Designing an antibody Fv against a DUF448 domain-containing protein

The starting design is an antibody Fv modelled against a DUF448 domain-containing protein from Eubacteriales. All structures here are computer-generated, and their effects on binding are predictions rather than measurements.

Target: MKPKKIPMRMCVGCRESKPKRELIRVVRAPDGTVSMDPGGKKPGRGAYVCRQESCLMRAIRQKQLERQLEVQLTDDVAEALRQELAQLSQSQTEAEEN

Starting design: VH: EVKLEESGGGLVQPGGSMKLSCVASGFTNRIGFMNWVRQSPEKGLEWVAEILIGSREGVTYYAESVKGRFTISSDKSKRSVYLQMNNLRAEDTGIYFCSLENIKFDYWGQGTLVTVSS VL: QAVVTQESALTTSPGETVTLTCRSSTGAVGALGSANWVQEKPDHLFTGLIGGASDRFPGVPARFSGSLIGDKAALTITGAQTDDEAIYFCALWYNHKLVFGGGTKLTVL

In silico complex, binder last:
């Protein structure tokens, strides 16, 4: 059985290098739209963040995500990214249990 | 308008415990970072702890100087963030502020004085 | 570990332009994240000014601007006023920690 290589990427939020599977790619598509890229295959300029809302929101607050993607993020796009991350990292169970 | 009010400070002996509160009014249905920051003449302004509010993840972080002794928590129903401080030391003396960071703002409270002395 | 360094004091006059700087012991400020700037006036009145190195918060006068210059963060006051006399703190967020500088006391006279 061959040992599995674990590719490492830096979270632009906390600036820690982590296994890629612990991170999620945020992409600016060629048309300028910004979205989560959980499969890692969307074309465009990408950045990685931890699968934690705190890392995403810190990356946006400190302008690191905007710098890496070379884009200005509006409040609406930032909120949409947060909601996408919450759904990918957590099931809808927490929203339904309340 | 967001307002932050700290409370719970006072005089306490070394080794004692104290709980600070921060009530956030005017901040509803929004995500933000609540921080505790303390000020003393010896160390200036020193970050203490952080909690993400408006999220169910409840992520917390602590300064190394307080890790294991202090616990930050929140209660959404009371719009409050707390700092439980155990095993207090003289170097924990200072004015404790809560601050609320969001993408577009940075609010600070008035502070509450904590004095650790025999 | 990071040490954030600011000028201890600066003096300026009304109408002048003054620049406060913020440096990290661990590297260029932009590589660590971006600086936040906070003003302290008497009786521990703290007001957030700048986030993300350059974003002025709502209600902050336009004479305040933030930037990255070389390996430092900078706060520039263009046309200083007497009520800008205060202590100005730089804060860097890095690796889940917030680190404050020692503060710059700005005197306007």
């Amino acid at each position: 059985m061959k040992p599995k290589k674990i590719p490492m990427r830096m979270c632009v939020g906390c600036r820690e290098s982590k296994p890629k599977r612990e991170l999620i790619r945020v992409v600016r598509a060629p048309d300028g739209t910004v979205s989560m890229d959980p499969g890692g295959k969307k074309p465009g300029r990408g950045a990685y963040v931890c699968r934690q809302e705190s890392c995403l929101m810190r990356a946006i607050r400190q302008k690191q995500l905007e710098r890496q993607l070379e884009v200005q993020l509006t409040d609406d796009v930032a909120e949409a990214l947060r909601q996408e991350l919450a759904q990918l990292s957590q099931s809808q169970t927490e929203a339904e249990e309340n | 308008e967001v307002k932050l009010e700290e409370s719970g400070g006072g005089l306490v002996q070394p080794g004692g415990s104290m709980k600070l509160s921060c009530v956030a009014s005017g901040f509803t249905n929004r995500i933000g970072f609540m921080n505790w920051v303390r000020q003393s003449p010896e160390k200036g302004l020193e970050w203490v702890a952080e909690i993400l509010i408006g999220s169910r993840e409840g992520v917390t972080y602590y300064a190394e100087s307080v890790k294991g002794r202090f616990t930050i928590s929140s209660d959404k129903s009371k719009r409050s963030v707390y700092l439980q401080m155990n095993n207090l030391r003289a170097e924990d003396t200072g004015i404790y502020f809560c601050s609320l960071e969001n993408i577009k703002f940075d609010y600070w409270g008035q502070g509450t004085l904590v004095t650790v002395s025999s | 570990q990071a040490v954030v360094t600011q000028e201890s004091a600066l003096t300026t006059s009304p109408g002048e332009t003054v620049t406060l700087t913020c440096r990290s012991s661990t590297g260029a400020v932009g590589a660590l994240g971006s600086a936040n700037w906070v003003q302290e006036k008497p009786d521990h009145l703290f007001t957030g000014l700048i986030g993300g190195a350059s974003d002025r918060f709502p209600g902050v006068p336009a004479r305040f601007s933030g930037s990255l210059i070389g390996d430092k963060a900078a706060l520039t006051i263009t046309g200083a006023q007497t009520d800008d006399e205060a202590i100005y703190f730089c804060a860097l967020w890095y690796n889940h920690k917030l680190v404050f500088g020692g503060g710059t006391k700005l005197t306007v006279l």

Numbering runs sequentially along each chain. Binder residues are marked VH or VL, and unmarked residues belong to the target. The VH loops lie against a helical stretch from Glu53 to Arg61, with salt bridges to Arg58 and Arg61. The VL loops meet Cys14, Arg15 and the region from Gln62 to Arg67. Each variant is compared with the reference, the best design so far.

1. VH Phe33 in CDR-H1 rests on Ser54, Met57 and Arg58, while VH Glu101 in CDR-H3 forms salt bridges with Arg58 and Arg61. Would you agree that VH F33Y with VH E101I makes a better binder? The prediction disagrees: it binds far worse. No reliable pose emerges. The added hydroxyl may crowd the helix, or the lost charge may matter here.

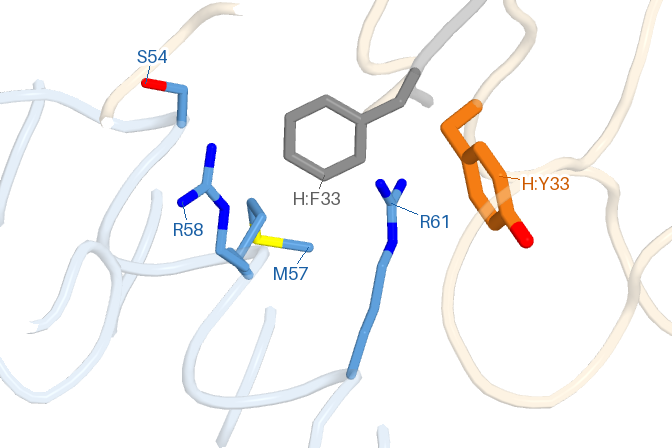
VH F33Y near Ser54, Met57, Arg58 and Arg61, with the old side chain gray, the new one orange and target residues blue. These views use one predicted model apiece and draw its polar contacts as dashes; the text goes by what most predictions agree on, which may be fewer bonds.

2. VH Ile31 lies against Glu53, Met57 and Arg82, near VH Phe33. Are VH I31E and VH F33I together a help, a hindrance or neither? They are predicted to be a major hindrance. The complex has no dependable structure. Plausibly, the acid is unwelcome beside Glu53, or isoleucine covers the helix less well than a ring.

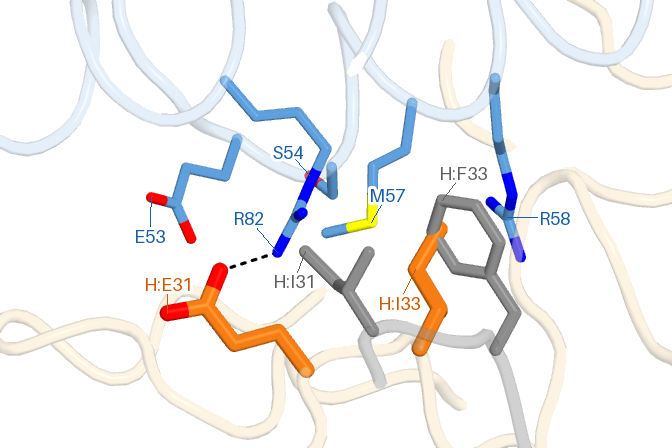
VH I31E and VH F33I with Glu53, Ser54, Met57, Arg58 and Arg82.

3. VH Phe105 hydrogen-bonds to Arg61 through its backbone, and VL Trp93 in CDR-L3 covers Gly13, Cys14 and Arg58. What would you expect from VH F105D with VL W93N? Binding is likely improved, and this variant becomes the reference. VH Asp105 keeps the backbone bond, and VL Asn93 meets Arg58 and Gln62. VL His96 now reaches Arg58, and the VL Gly33 backbone bonds to Arg67. Removing bulk may let VL settle closer, though neither mutation is tested alone.

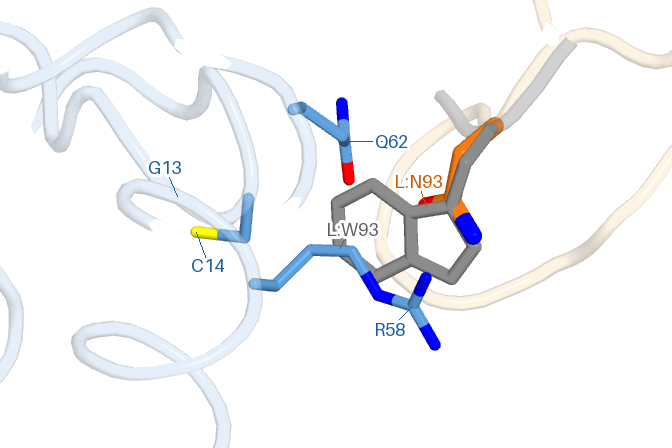
VL W93N with Gly13, Cys14, Arg58 and Gln62.

4. VH Phe33 sits on the helix, VH Ser55 hydrogen-bonds to Glu53, VL Phe57 leans on Arg61, and VL Val29 has no lasting contact. Is it fair to claim that VH F33H, VH S55N, VL V29M and VL F57W improve binding? No, the variant is predicted to bind far worse. Its placement is uncertain, so contacts cannot identify the cause, although losing VH Phe33 is again a suspect.

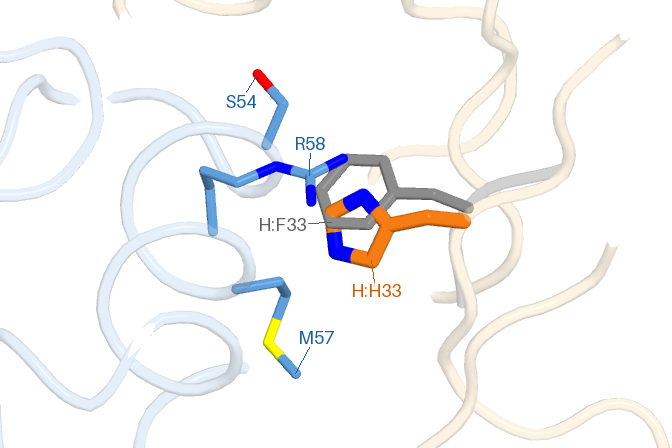
VH F33H with Ser54, Met57 and Arg58, the variant overlaid on the earlier design's pose.

5. VH F33V and VH E101L replace the ring over Met57 and the acid paired with Arg58 and Arg61. What is your verdict? The pair is a severe hindrance to predicted binding. No convincing pose is found. Valine may be too short to cover the helix, and leucine cannot form salt bridges.

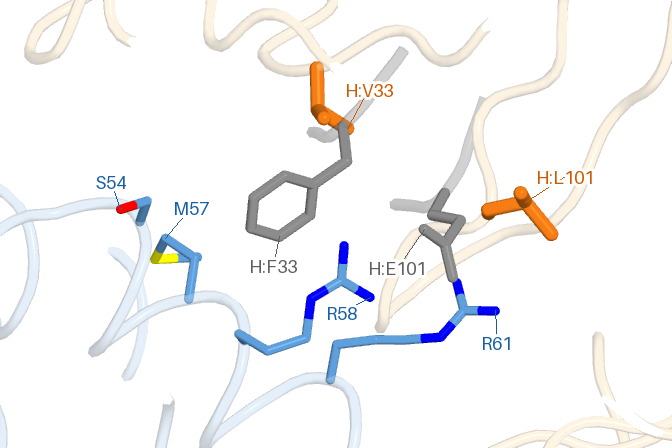
VH F33V and VH E101L with Ser54, Met57, Arg58 and Arg61, overlaid on the earlier design's pose.

6. VH Ser55 in CDR-H2 bonds to Glu53, and VH Asp106 only grazes Arg61. How should VH S55R with VH D106G fare? Binding is likely to be greatly impaired. The model cannot place this variant with confidence. Arginine could in principle pair with Glu53, but it may not fit, and glycine may loosen CDR-H3.

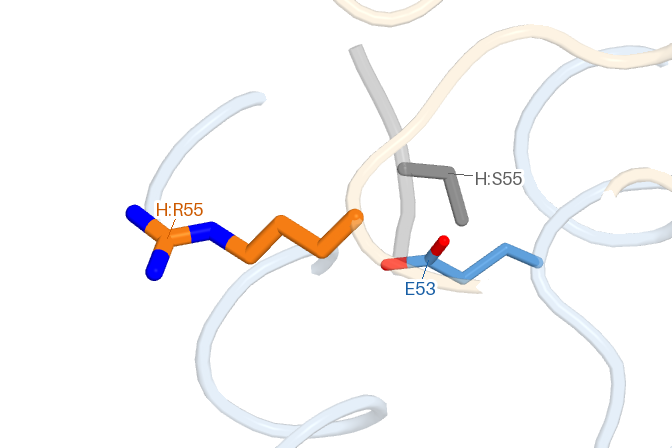
VH S55R beside Glu53.

7. VH Asp105 makes a backbone bond to Arg61, while VL Leu32 in CDR-L1 brushes Arg15, Gln62 and Gln64. Do you agree that VH D105Y with VL L32Y binds better? The prediction says otherwise: it is about equal. The backbone bond survives, and VL Tyr32 only skims Gln62 and Gln64, so the rings seem to add little.

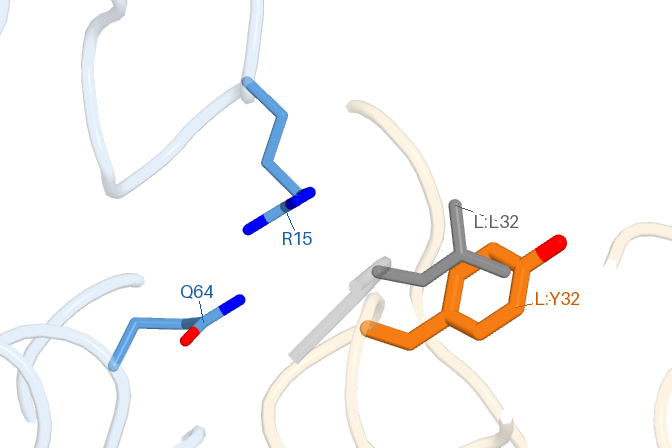
VL L32Y with Arg15 and Gln64.

8. VH Ser55 bonds to Glu53 and VH Asp105 to Arg61, VL Leu32 is peripheral, and VL Asp55 pairs with Lys63. Do VH S55L, VH D105T, VL L32I and VL D55S help, hinder or do neither? They hinder predicted binding greatly. VH Leu55 touches Glu53 and Arg82, but both hydrogen bonds and the salt bridge disappear. VH Phe33 also leaves Ser54 for Arg61, suggesting a shifted fit that new contacts do not make up for.

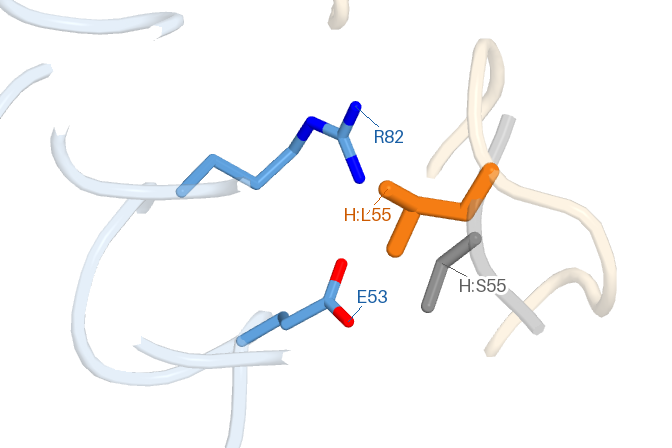
VH S55L with Glu53 and Arg82.

9. VL Leu32 is marginal, the VL Gly33 backbone bonds to Arg67, VL Asn93 touches Arg58 and Gln62, and VL Asn95 touches Cys14 and bonds to Glu16. What outcome would you expect for VL L32Q, G33Y, N93D and N95K? Binding is likely impaired. VL Asp93 gains a salt bridge to Arg58 as VH Glu101 loses its own, so the acids may simply compete. The bonds to Arg67 and Glu16 are also lost.

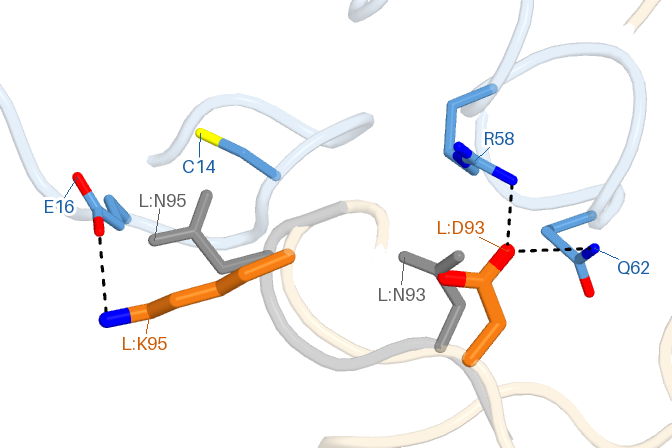
VL N93D and VL N95K with Cys14, Glu16, Arg58 and Gln62.

10. VH Arg56 has no stable contact, VH Glu101 pairs with Arg58 and Arg61, the VH Asn102 backbone bonds to Arg61, and VL Asn36 grazes Arg61. Would you accept that VH R56F, VH E101F, VH N102S and VL N36Q make a better binder? The prediction agrees, and this becomes the reference. VH Phe56 lies on Glu53, Arg82 and Ala86, with a backbone bond to Glu53. VH Phe101 rests on Arg61, while VH Ser102 and VL Gln36 hydrogen-bond to it. The added packing may explain the gain, and the VH Glu101 salt bridges appear dispensable in this combination.

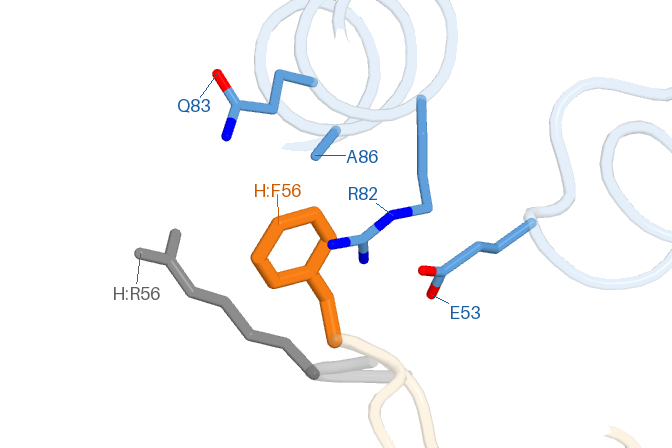
VH R56F with Glu53, Arg82, Gln83 and Ala86.

11. VH Glu57 hydrogen-bonds with Glu53 but puts like charges close together, and VL Phe57 now has no regular contact. How would you judge VH E57W with VL F57L? They are a predicted help, and the variant is the new reference. VH Trp57 keeps a backbone bond to Glu53 and extends over Ala86 and Ser89, while VL Leu57 stays clear of the target. Less repulsion and broader packing probably outweigh the lost VL links to Arg61 and Lys63.

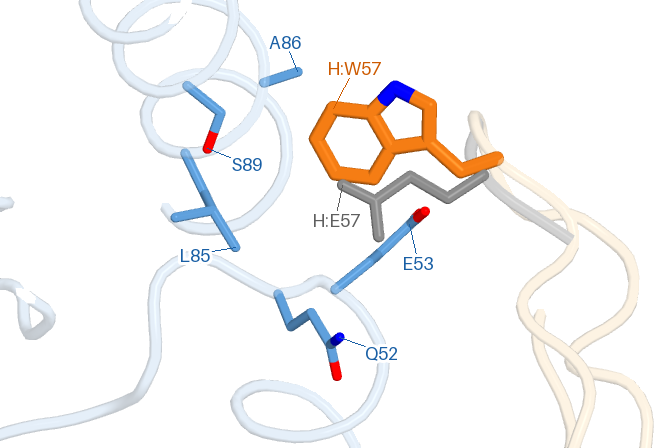
VH E57W with Gln52, Glu53, Leu85, Ala86 and Ser89.

12. The VH Ser102 backbone bonds to Arg61, and VL Asn95 touches Glu16. What should VH S102D with VL N95W do? Binding is likely to be much weaker. VH Asp102 keeps the bond, but VL Trp95 meets Arg15 and Gln62 instead of Glu16. VH Tyr61 loses Ser54 and VH Phe56 loses Gln83, perhaps because the bulky ring tilts the Fv.

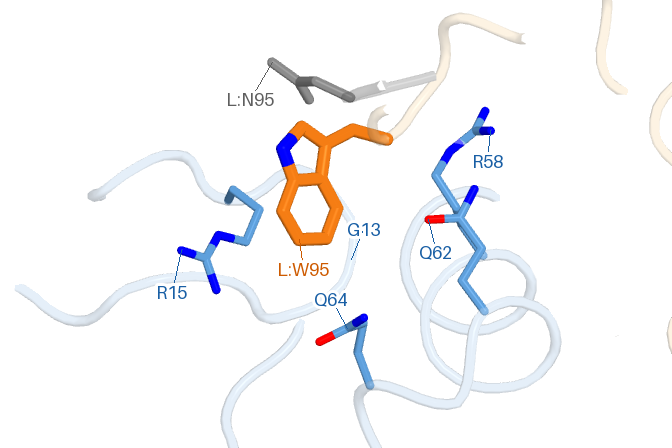
VL N95W with Gly13, Arg15, Arg58, Gln62 and Gln64, the old binder overlaid on the new pose.

13. VH Phe33 now spans Ser54, Met57, Arg58 and Arg61, and the VL Ala31 backbone bonds to Arg15. Is it true that VH F33Y with VL A31F binds better? No, it is predicted to bind far worse. VH Tyr33 bonds to the backbone of Ser54 and Arg58, but VL Phe31 loses the Arg15 bond, and the hold of CDR-H2 on Glu53 loosens. Either larger side chain may disturb a close fit.

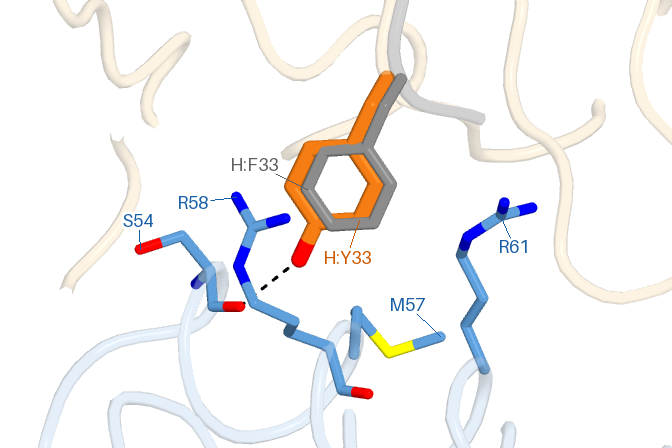
VH F33Y with Ser54, Met57, Arg58 and Arg61.

14. VH Glu50 forms a salt bridge with Arg58, and VL Gly51 in the framework just reaches Arg61. Are VH E50G and VL G51I helpful, harmful or neutral? They are predicted to be very harmful. No trustworthy pose results. Glycine cannot pair with Arg58, and isoleucine may crowd Arg61.

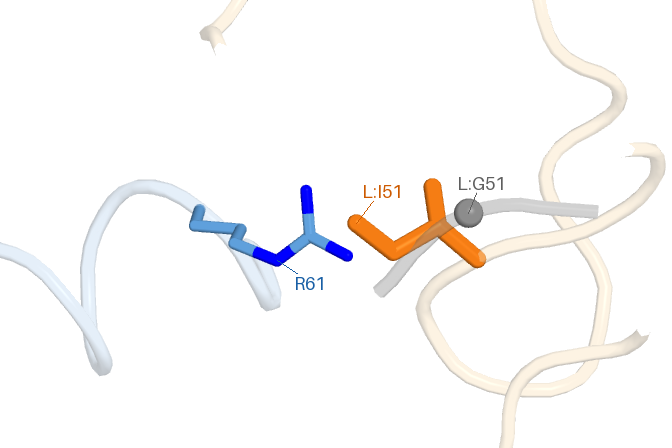
VL G51I beside Arg61, the variant overlaid on the earlier design's pose.

15. VH Glu50 pairs with Arg58, while VL Gly52 in CDR-L2 lightly contacts Arg61 and Gln62. What do you expect of VH E50D with VL G52L? Binding is likely to be severely impaired. The pose is again unresolved. Aspartate keeps the charge but may fall short of Arg58, or leucine may lack room.

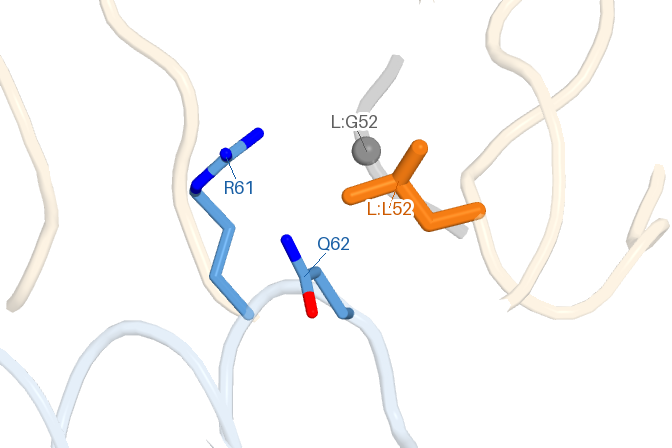
VL G52L with Arg61 and Gln62.

16. VH Ile103 rests on Met57 and Ile60, and VL Asn95 on Glu16. Would you agree that VH I103R with VL N95S is a better binder? The prediction does not: it is about equal. VH Arg103 gives up Met57 but forms salt bridges with Glu66 and Asp75, and VL Ser95 bonds to Cys14 and Glu16. These polar gains may only offset the lost hydrophobic packing.

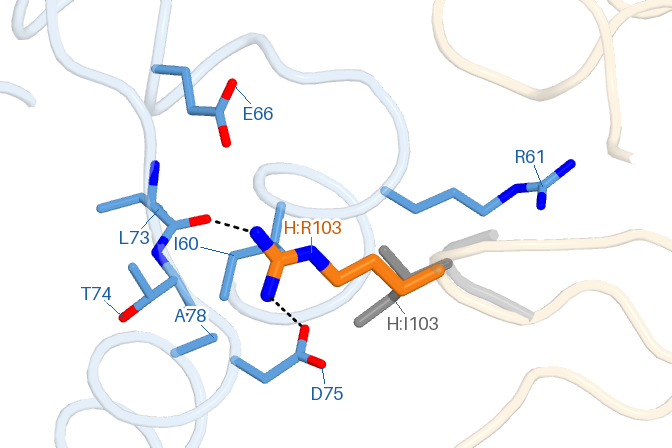
VH I103R with Ile60, Arg61, Glu66, Leu73, Thr74, Asp75 and Ala78.

The best design overall is variant 11, which carries VH R56F, E57W, E101F, N102S and F105D with VL N36Q, F57L and W93N. It is predicted to bind far better than the start, with a confidently modelled interface.

Final design: VH: EVKLEESGGGLVQPGGSMKLSCVASGFTNRIGFMNWVRQSPEKGLEWVAEILIGSFWGVTYYAESVKGRFTISSDKSKRSVYLQMNNLRAEDTGIYFCSLFSIKDDYWGQGTLVTVSS VL: QAVVTQESALTTSPGETVTLTCRSSTGAVGALGSAQWVQEKPDHLFTGLIGGASDRLPGVPARFSGSLIGDKAALTITGAQTDDEAIYFCALNYNHKLVFGGGTKLTVL

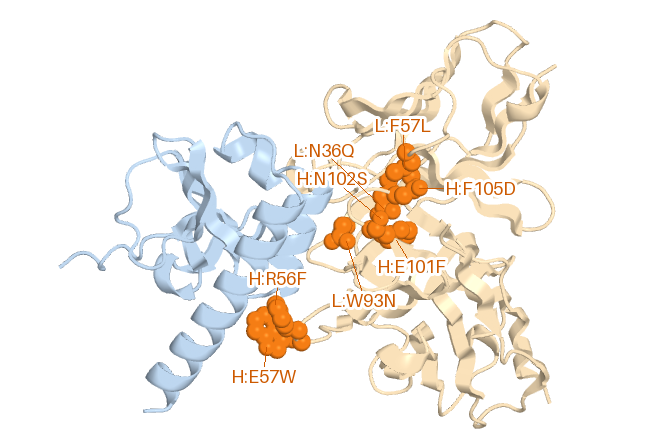
The final complex, with the target pale blue, the binder pale orange and side chains that differ from the start as orange spheres.

The predictions favor aromatic cover for the target's helices: VH Phe33 over Ser54, Met57 and Arg58, VH Phe101 on Arg61, and VH Phe56 and Trp57 reaching from Glu53 toward Ala86. VH Ile31 and Ile103 add hydrophobic contact with Met57, though arginine at VH 103 appears tolerable. Charged partners complete the fit, with VH Glu50 at Arg58, VH Asp106 at Arg61 and VH Lys104 at Asp75. Modest polar side chains seem to suit VL 93 and 95.

The predictions discourage replacing VH Phe33, Glu50 or Ser55, placing an acid beside Glu53, and adding bulk at VL 31, 33, 51, 52 or 95. Because every variant combines mutations, these preferences are inferences about individual positions.